# Mutating a minibinder against a bacterial protein tyrosine phosphatase

The target is a bacterial protein tyrosine phosphatase.

Target sequence: MELTAPYDNPYQGDTARVLFVCSVGLLRSPTAAAYFSGQGYNTRSCGSSVGMALIPISANLIEWAHQIVFMRYENKRETLALFQESDTVRDAIERKSVVFGIEDDFNYMQPELISELESCKHKLISVSRS

Starting minibinder sequence: QFGNVSKKEEKRIVKEVRKDEDELYLAAVGIRGMPEKIKTPNRIKKVHDKMMKLPEEKFEELKPTLREIFLIAQAN

Backbone model:
């Protein structure tokens, strides 16, 4: 839904746009989005289980992103399955994505989840895309 | 994925979710103070877990309200 799109931020014109994806989009990916937004990234979050997620992944979100971060490989697999009929979207997912490998064991903003996210920070593209 | 509970249990859960959503809306807009606002995503998850016990039709009926609460919480 277009109402889930983030607002434009004039101070982040050439800032990396990173989409974080977990299963239902309620805990891990919103935590990642908030944490890395605090480090200057332009972030969004969503869920790969589109029937259950409040904010499901979509082609618009994939297009918006410079990088897509899947919390687990299963999230990437579910997303690729959604776009079986579009080689263009599937190619974009493959080109833009990394997998953090963070299990579904954490609450929102749990310190241990923050530590896991920081340990994966090296997988992110640079904040400034210049 | 979606559950299959008795009609009595279904009605009870729907009532609980609607009450939870009223309380969560107030928390998401900050009426209840800073610590409640920070914890709102965890509470949204608990409501979502209750909704998953319902048939898909009832889940879909309740989902738009919880989505709106989530969006408010993320914007603030």
């Amino acid at each position: 839904m277009e109402l889930t799109a983030p607002y434009d931020n004039p101070y982040q014109g050439d800032t990396a746009r990173v989409l974080f994806v977990c299963s239902v989009g309620l805990l891990r990916s919103p935590t990642a989005a908030a944490y890395f937004s605090g480090q200057g990234y332009n972030t969004r979050s969503c869920g790969s289980s589109v029937g259950m997620a409040l904010i499901p992944i979509s082609a618009n979100l994939i297009e918006w992103a410079h990088q897509i971060v899947f919390m687990r490989y299963e999230n990437k697999r579910e997303t690729l399955a959604l776009f079986q009929e579009s080689d263009t979207v599937r190619d974009a997912i493959e080109r833009k994505s990394v997998v953090f490998g963070i299990e579904d064991d954490f609450n929102y903003m749990q310190p241990e989840l923050i530590s896991e996210l920081e340990s994966c920070k090296h997988k992110l593209i640079s904040v400034s895309r210049s | 994925q979606f559950g299959n509970v008795s009609k009595k249990e279904e009605k009870r859960i729907v009532k609980e979710v609607r009450k939870d959503e009223d309380e969560l809306y107030l928390a998401a807009v900050g009426i209840r103070g800073m610590p409640e606002k920070i914890k709102t995503p965890n509470r949204i998850k608990k409501v979502h877990d209750k909704m998953m016990k319902l048939p898909e039709e009832k889940f879909e009926e309740l989902k738009p309200t919880l989505r709106e609460i989530f969006l408010i919480a993320q914007a603030n």

All structures and binding outcomes here are model predictions, and experiments might show something different.

## 1. R67→Q

In helix 3 of the binder, R67 lies against the target's L54 and hydrogen-bonds to that residue's backbone. The first mutant replaces it with glutamine.

I'd call R67→Q a heavy loser for predicted binding to the target. The mutant has no reliable modelled pose, so we cannot say what Q67 touches. Glutamine can donate hydrogen bonds, but it is shorter than arginine and uncharged, and it probably cannot stand in at the L54 backbone. The starting design remains the running best.

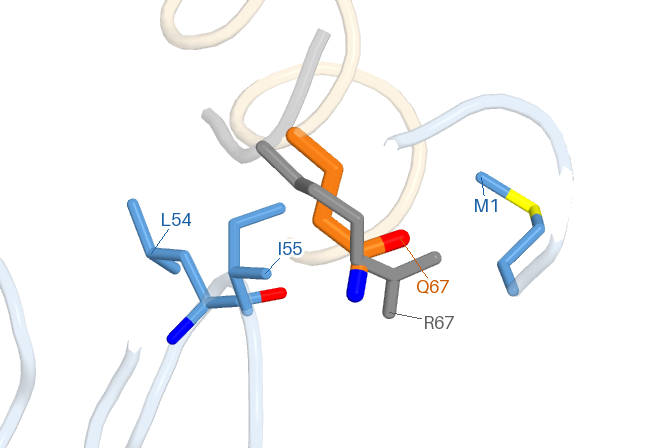
R67→Q overlaid on the earlier design's pose near target M1, L54 and I55, with the old side chain gray, the new one orange and target residues blue. In every panel, a dashed line is a polar contact in that particular model; a bond that most other predictions lack is treated as absent in the text.

## 2. N42→R

Binder N42, in helix 2, touches the target's N107 and Y108 and makes a hydrogen bond to the Y108 backbone. Here it becomes arginine.

In simulations of the complex, the N42→R mutant binds more favorably than the running best. R42 keeps the backbone hydrogen bond and the contact with N107, though in this model it no longer rests on Y108. Nearby, binder I38 gains a contact with target M109. The longer, more flexible donor may let helix 2 settle better against this loop. N42→R is carried forward.

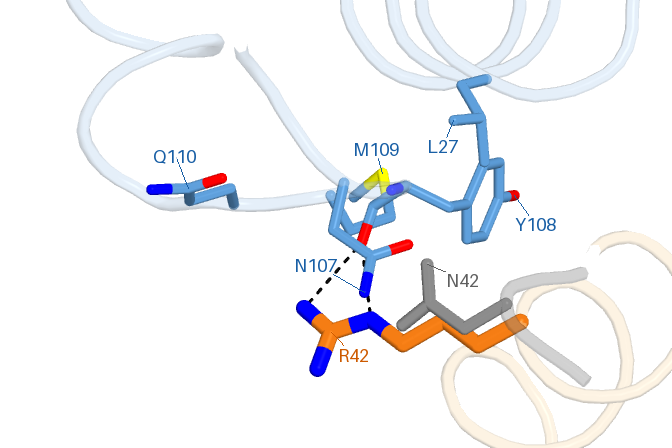
N42→R beside target L27, N107, Y108, M109 and Q110.

## 3. K37→V

Binder K37, also in helix 2, only grazes the target's Y108. The mutation puts a short, branched valine in its place.

Relative to the running best, K37→V lowers the predicted affinity. V37 makes no lasting contact with the target, and the contact between binder I38 and target M109 disappears. The cost may be indirect: valine is a poorer helix former than lysine and could disturb how its neighbor is presented. K37 stays.

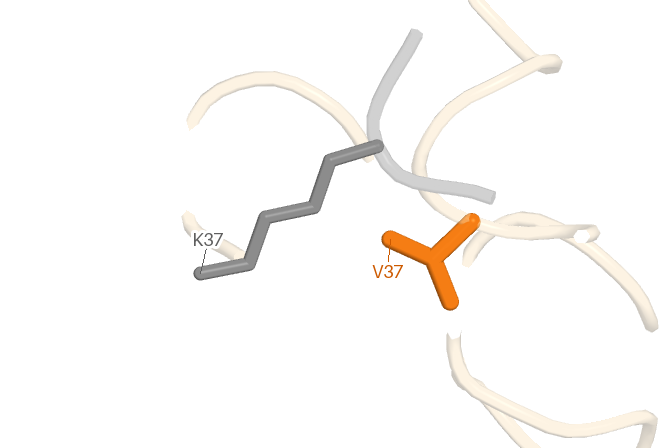
K37→V, with no target residue close enough to be drawn.

## 4. H48→V

From helix 2, binder H48 nestles among the target's V24, L26, M52 and L54, and it hydrogen-bonds to the backbone of target M52. This mutant has valine there.

I'd call H48→V a loser for modelled binding, and by a wide margin. The binder adopts a different pose, in which V48 lies against target Y108, away from the histidine's partners. Valine is hydrophobic, as those partners are, but it is probably too small to fill the space the ring occupied. H48 stays.

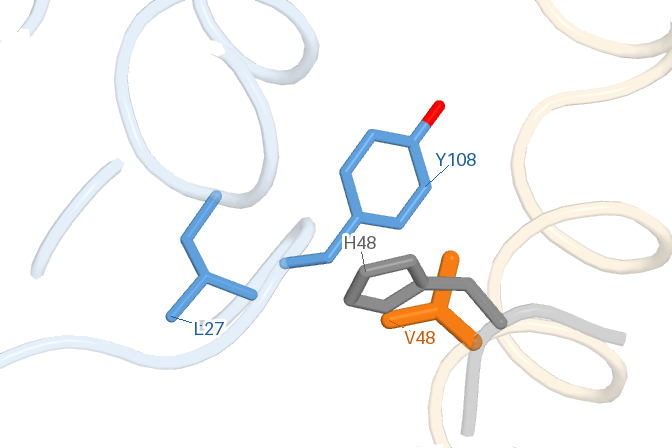
H48→V with the two binders superimposed and target L27 and Y108 drawn.

## 5. K45→E

Binder K45, in helix 2, lies across the target's L26 and L27. Mutating it to glutamate shortens the side chain and reverses its charge.

In simulations, the K45→E mutant binds far less favorably than the running best. E45 still touches both leucines. Elsewhere, binder L71 reaches target L3 and binder Q74 hydrogen-bonds to target S45, but binder R42 loses its bond to the Y108 backbone.

L26 and L27 belong to what looks like the enzyme's phosphate-binding loop. Lysine can cover them with its long hydrocarbon stem, whereas glutamate probably brings a charge too close to their nonpolar surface. The lost R42 bond may add to the cost. We keep K45.

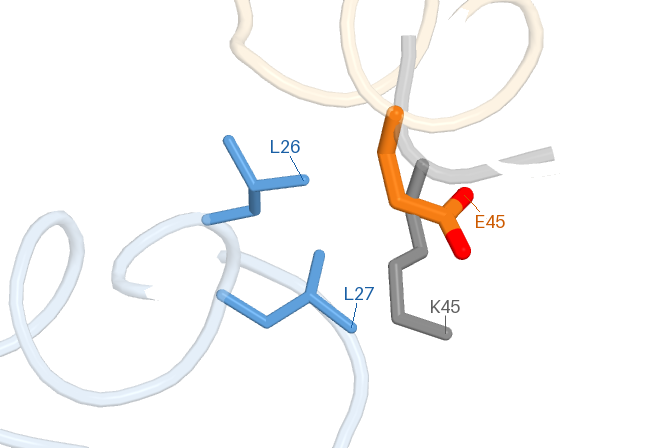
K45→E against target L26 and L27.

## 6. P41→I

Binder P41, in helix 2, rests on the target's Y108. Consider replacing it with isoleucine.

Relative to the running best, the predicted affinity is raised. I41 also rests on Y108, and binder I38 now joins it there. In helix 3, binder Q74 gains a hydrogen bond to target S45. A branched hydrocarbon side chain plausibly covers the tyrosine ring better than proline does, and removing proline may also free the backbone to adjust. The running best now carries both N42→R and P41→I.

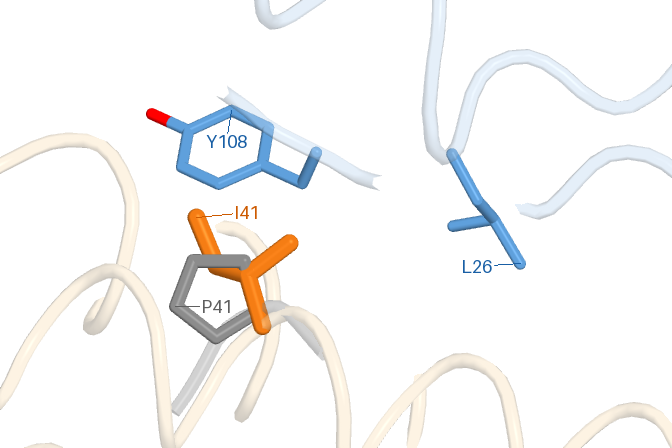
P41→I near target L26 and Y108.

## 7. K45→V

We return to binder K45, which still lies over target L26 and L27, and try valine.

I'd call K45→V a loser for predicted binding. V45 touches the same leucines, so the contacts alone do not explain the decline. Valine and glutamate are both shorter than lysine and both lack its positive charge, which suggests that reach, charge or both matter here. The milder penalty for valine would fit a nonpolar group being less troublesome beside leucines than an acid. K45 is retained.

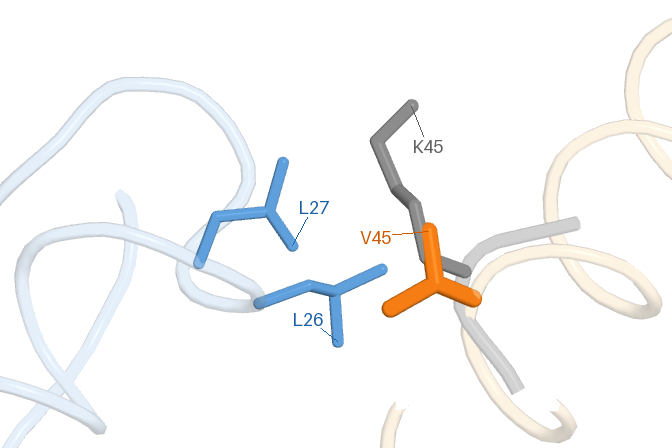
K45→V against target L26 and L27.

## 8. I41→L

Binder I41 sits against target Y108. Leucine has the same atoms, with the branch one carbon farther from the backbone.

In simulations, the I41→L mutant binds about as favorably as the running best. L41 keeps the contact with Y108, and in helix 3 binder R67 picks up a contact with target I55. The tyrosine seems to accept a hydrocarbon partner with either branching pattern. The running best keeps I41.

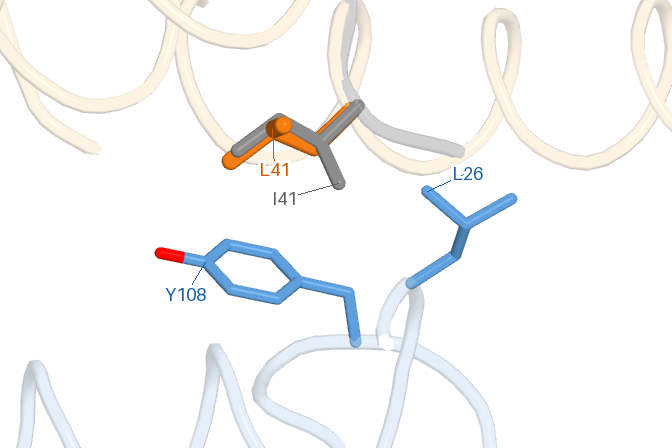
I41→L near target L26 and Y108.

## 9. F70→L

Binder F70, in helix 3, fits against a hydrophobic patch formed by the target's L26, P30, L54 and I55. Consider leucine in its place.

The computed affinity is neither appreciably raised nor lowered. L70 holds on to L26, L54 and I55 but no longer reaches P30. A sizeable nonpolar side chain appears to be enough here, and neither the aromatic ring nor the P30 contact seems essential. F70 stays.

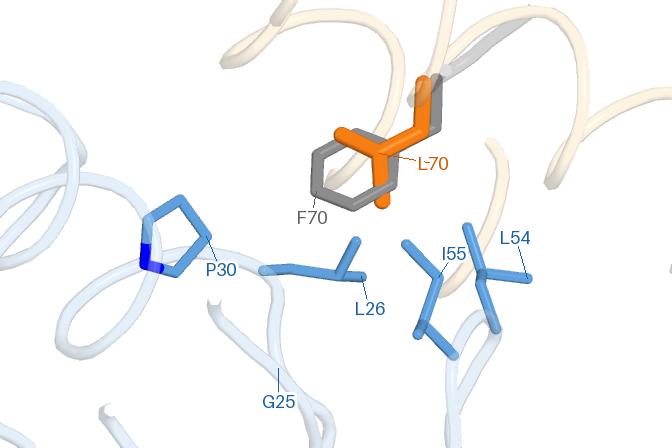
F70→L among target G25, L26, P30, L54 and I55.

## 10. Q74→M

Near the end of helix 3, binder Q74 hydrogen-bonds to S45, in a strand of the target. Methionine is similar in length but nonpolar.

I'd call Q74→M neutral for predicted binding. M74 gives up the hydrogen bond and leans on target P30 instead. Either the new packing offsets the lost bond, or neither contributes much. The mutation is not carried forward.

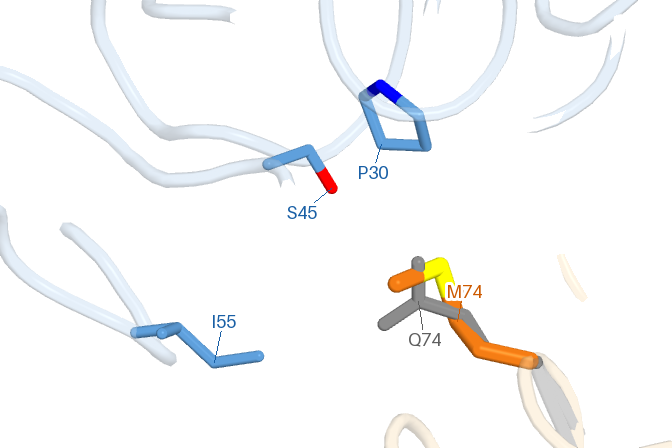
Q74→M near target P30, S45 and I55.

## 11. R67→P

Binder R67 still lies along target L54 and bonds to its backbone. This time the replacement is proline.

In simulations, the R67→P mutant binds much less favorably than the running best. As with glutamine, no trustworthy pose emerges, so there are no new contacts to read. Proline cannot donate a hydrogen bond and may also kink helix 3. Since glutamine suits helices and still fares badly, the likelier common cause is the loss of arginine's long, charged donor. R67 stays.

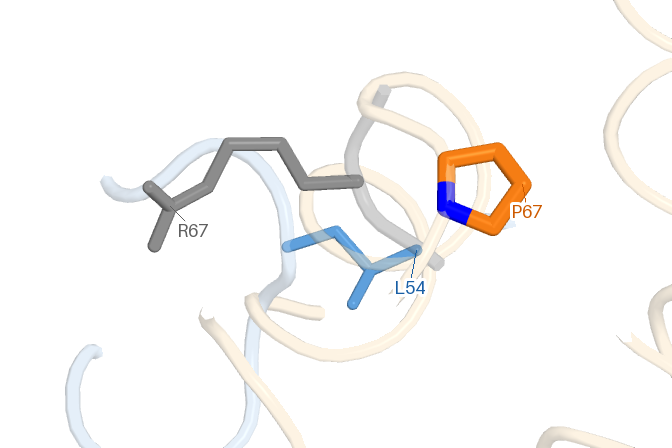
R67→P overlaid on the earlier design's pose beside target L54.

## 12. H48→F

In the running best, binder H48 contacts target V24, L26 and L54 and hydrogen-bonds to the backbone of target M52. Consider phenylalanine, whose ring has no polar atoms.

The predicted affinity is essentially unchanged. F48 makes no such hydrogen bond, but it fits against target V24, L26, M52 and L54. Binder K63 also gains a hydrogen bond to the backbone of target G51. Taken with the valine mutant, this suggests that filling the site with a ring matters more than histidine's particular bond, although the new K63 bond may compensate in part. H48 is kept.

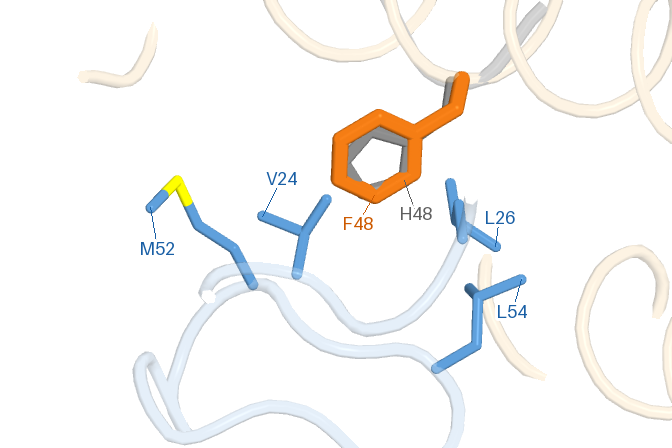
H48→F among target V24, L26, M52 and L54.

## 13. I41→V

Binder I41, which rests on target Y108, is now trimmed by one carbon to valine.

I'd call I41→V neutral for modelled binding. V41 still reaches Y108. Isoleucine, leucine and valine all perform alike, so the earlier gain over proline probably does not depend on an exact shape. I41 remains in the running best.

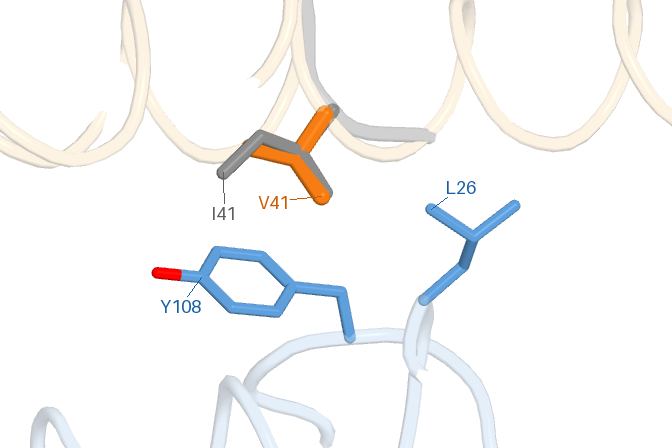
I41→V near target L26 and Y108.

## 14. E60→L

Binder E60, in helix 3, just brushes the target's G51. The mutation exchanges its acidic side chain for leucine.

In simulations, the E60→L mutant binds roughly as well as the running best. L60 is equally marginal against G51, while binder F2 gains a contact with target M52. Position 60 probably lies too far out on the rim for its chemistry to count for much. E60 stays.

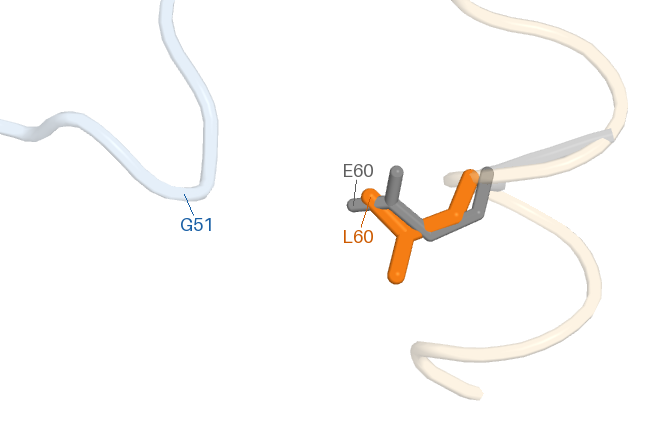
E60→L near target G51.

## 15. K63→L

Binder K63, one turn farther along helix 3, lies against target L54. Consider leucine here.

Relative to the running best, the predicted affinity is lowered. L63 still touches L54, but over in helix 2, binder R42 loses the packing against target Y108 that it has in the running best. The local contacts do not explain the result. One possibility is that a flexible lysine suits the exposed backbone of this loop better, and that leucine shifts the binder's seating. We keep K63.

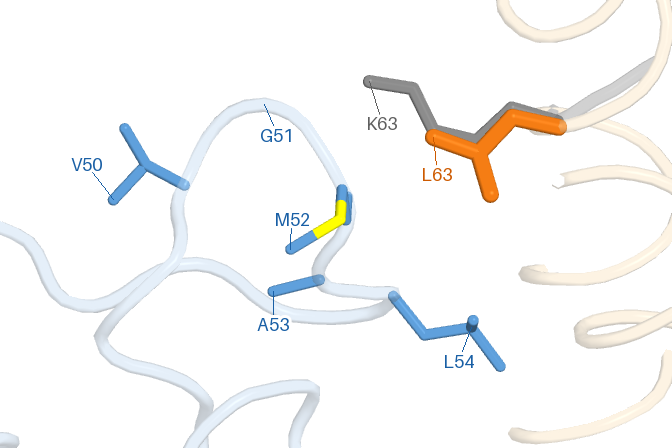
K63→L beside target V50, G51, M52, A53 and L54.

## 16. L71→E

Binder L71, in helix 3, rests on the target's I55. This mutant places a charged glutamate there.

I'd call L71→E neutral for predicted binding. E71 has only a glancing contact with I55, so the leucine's packing appears to contribute little. At the edge of the interface, the carboxylate can presumably stay in water. The running best keeps L71.

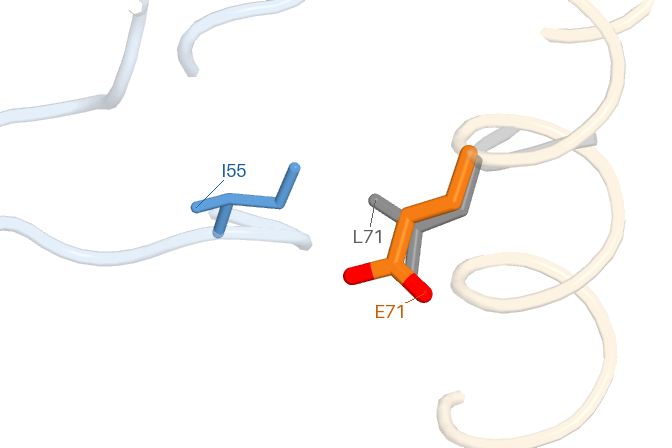
L71→E near target I55.

## The best design and what the target wants

The best design overall carries N42→R and P41→I. It is predicted to bind far better than the starting design, and its interface is modelled with confidence.

Final sequence: QFGNVSKKEEKRIVKEVRKDEDELYLAAVGIRGMPEKIKTIRRIKKVHDKMMKLPEEKFEELKPTLREIFLIAQAN

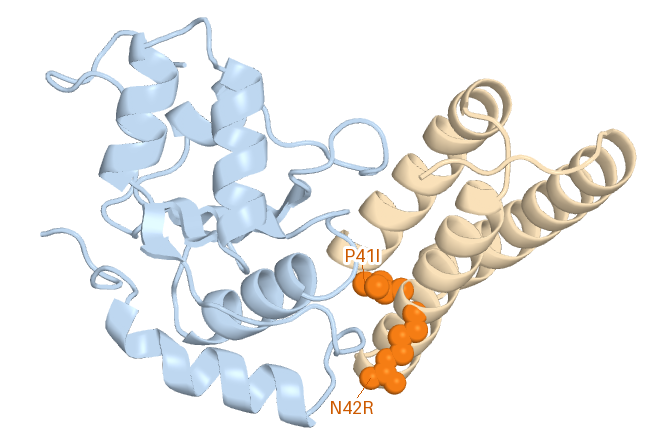
The whole final complex, with the target pale blue, the binder pale orange and the side chains that differ from the start shown as orange spheres.

The predictions favor a binder that covers the target's hydrophobic loop residues while offering hydrogen bonds to exposed backbone. In helix 2, they prefer a branched hydrocarbon at 41 against target Y108, where isoleucine, leucine and valine all serve. They favor arginine over asparagine at 42, bonding to the Y108 backbone, with binder I38 alongside on target Y108 and M109. Position 45 does best with lysine over target L26 and L27. Position 48 calls for a ring, histidine or phenylalanine, against target V24, L26 and L54.

In helix 3, the models favor arginine at 67, bonding to the backbone of target L54, and lysine at 63 beside that same leucine. Position 70 takes phenylalanine or leucine on the patch formed by target L26, L54 and I55. Binder M52 and F59 touch target M52, and binder L66 touches target L54, but these positions are untested. Binder positions 60, 71 and 74 each tolerate a marked change in polarity.

The largest predicted penalties come from replacing R67, shrinking position 48 to valine and putting glutamate at 45. The predictions also disfavor valine at 37 or 45 and leucine at 63, so a lysine near this largely hydrophobic surface should not be assumed to need a nonpolar replacement.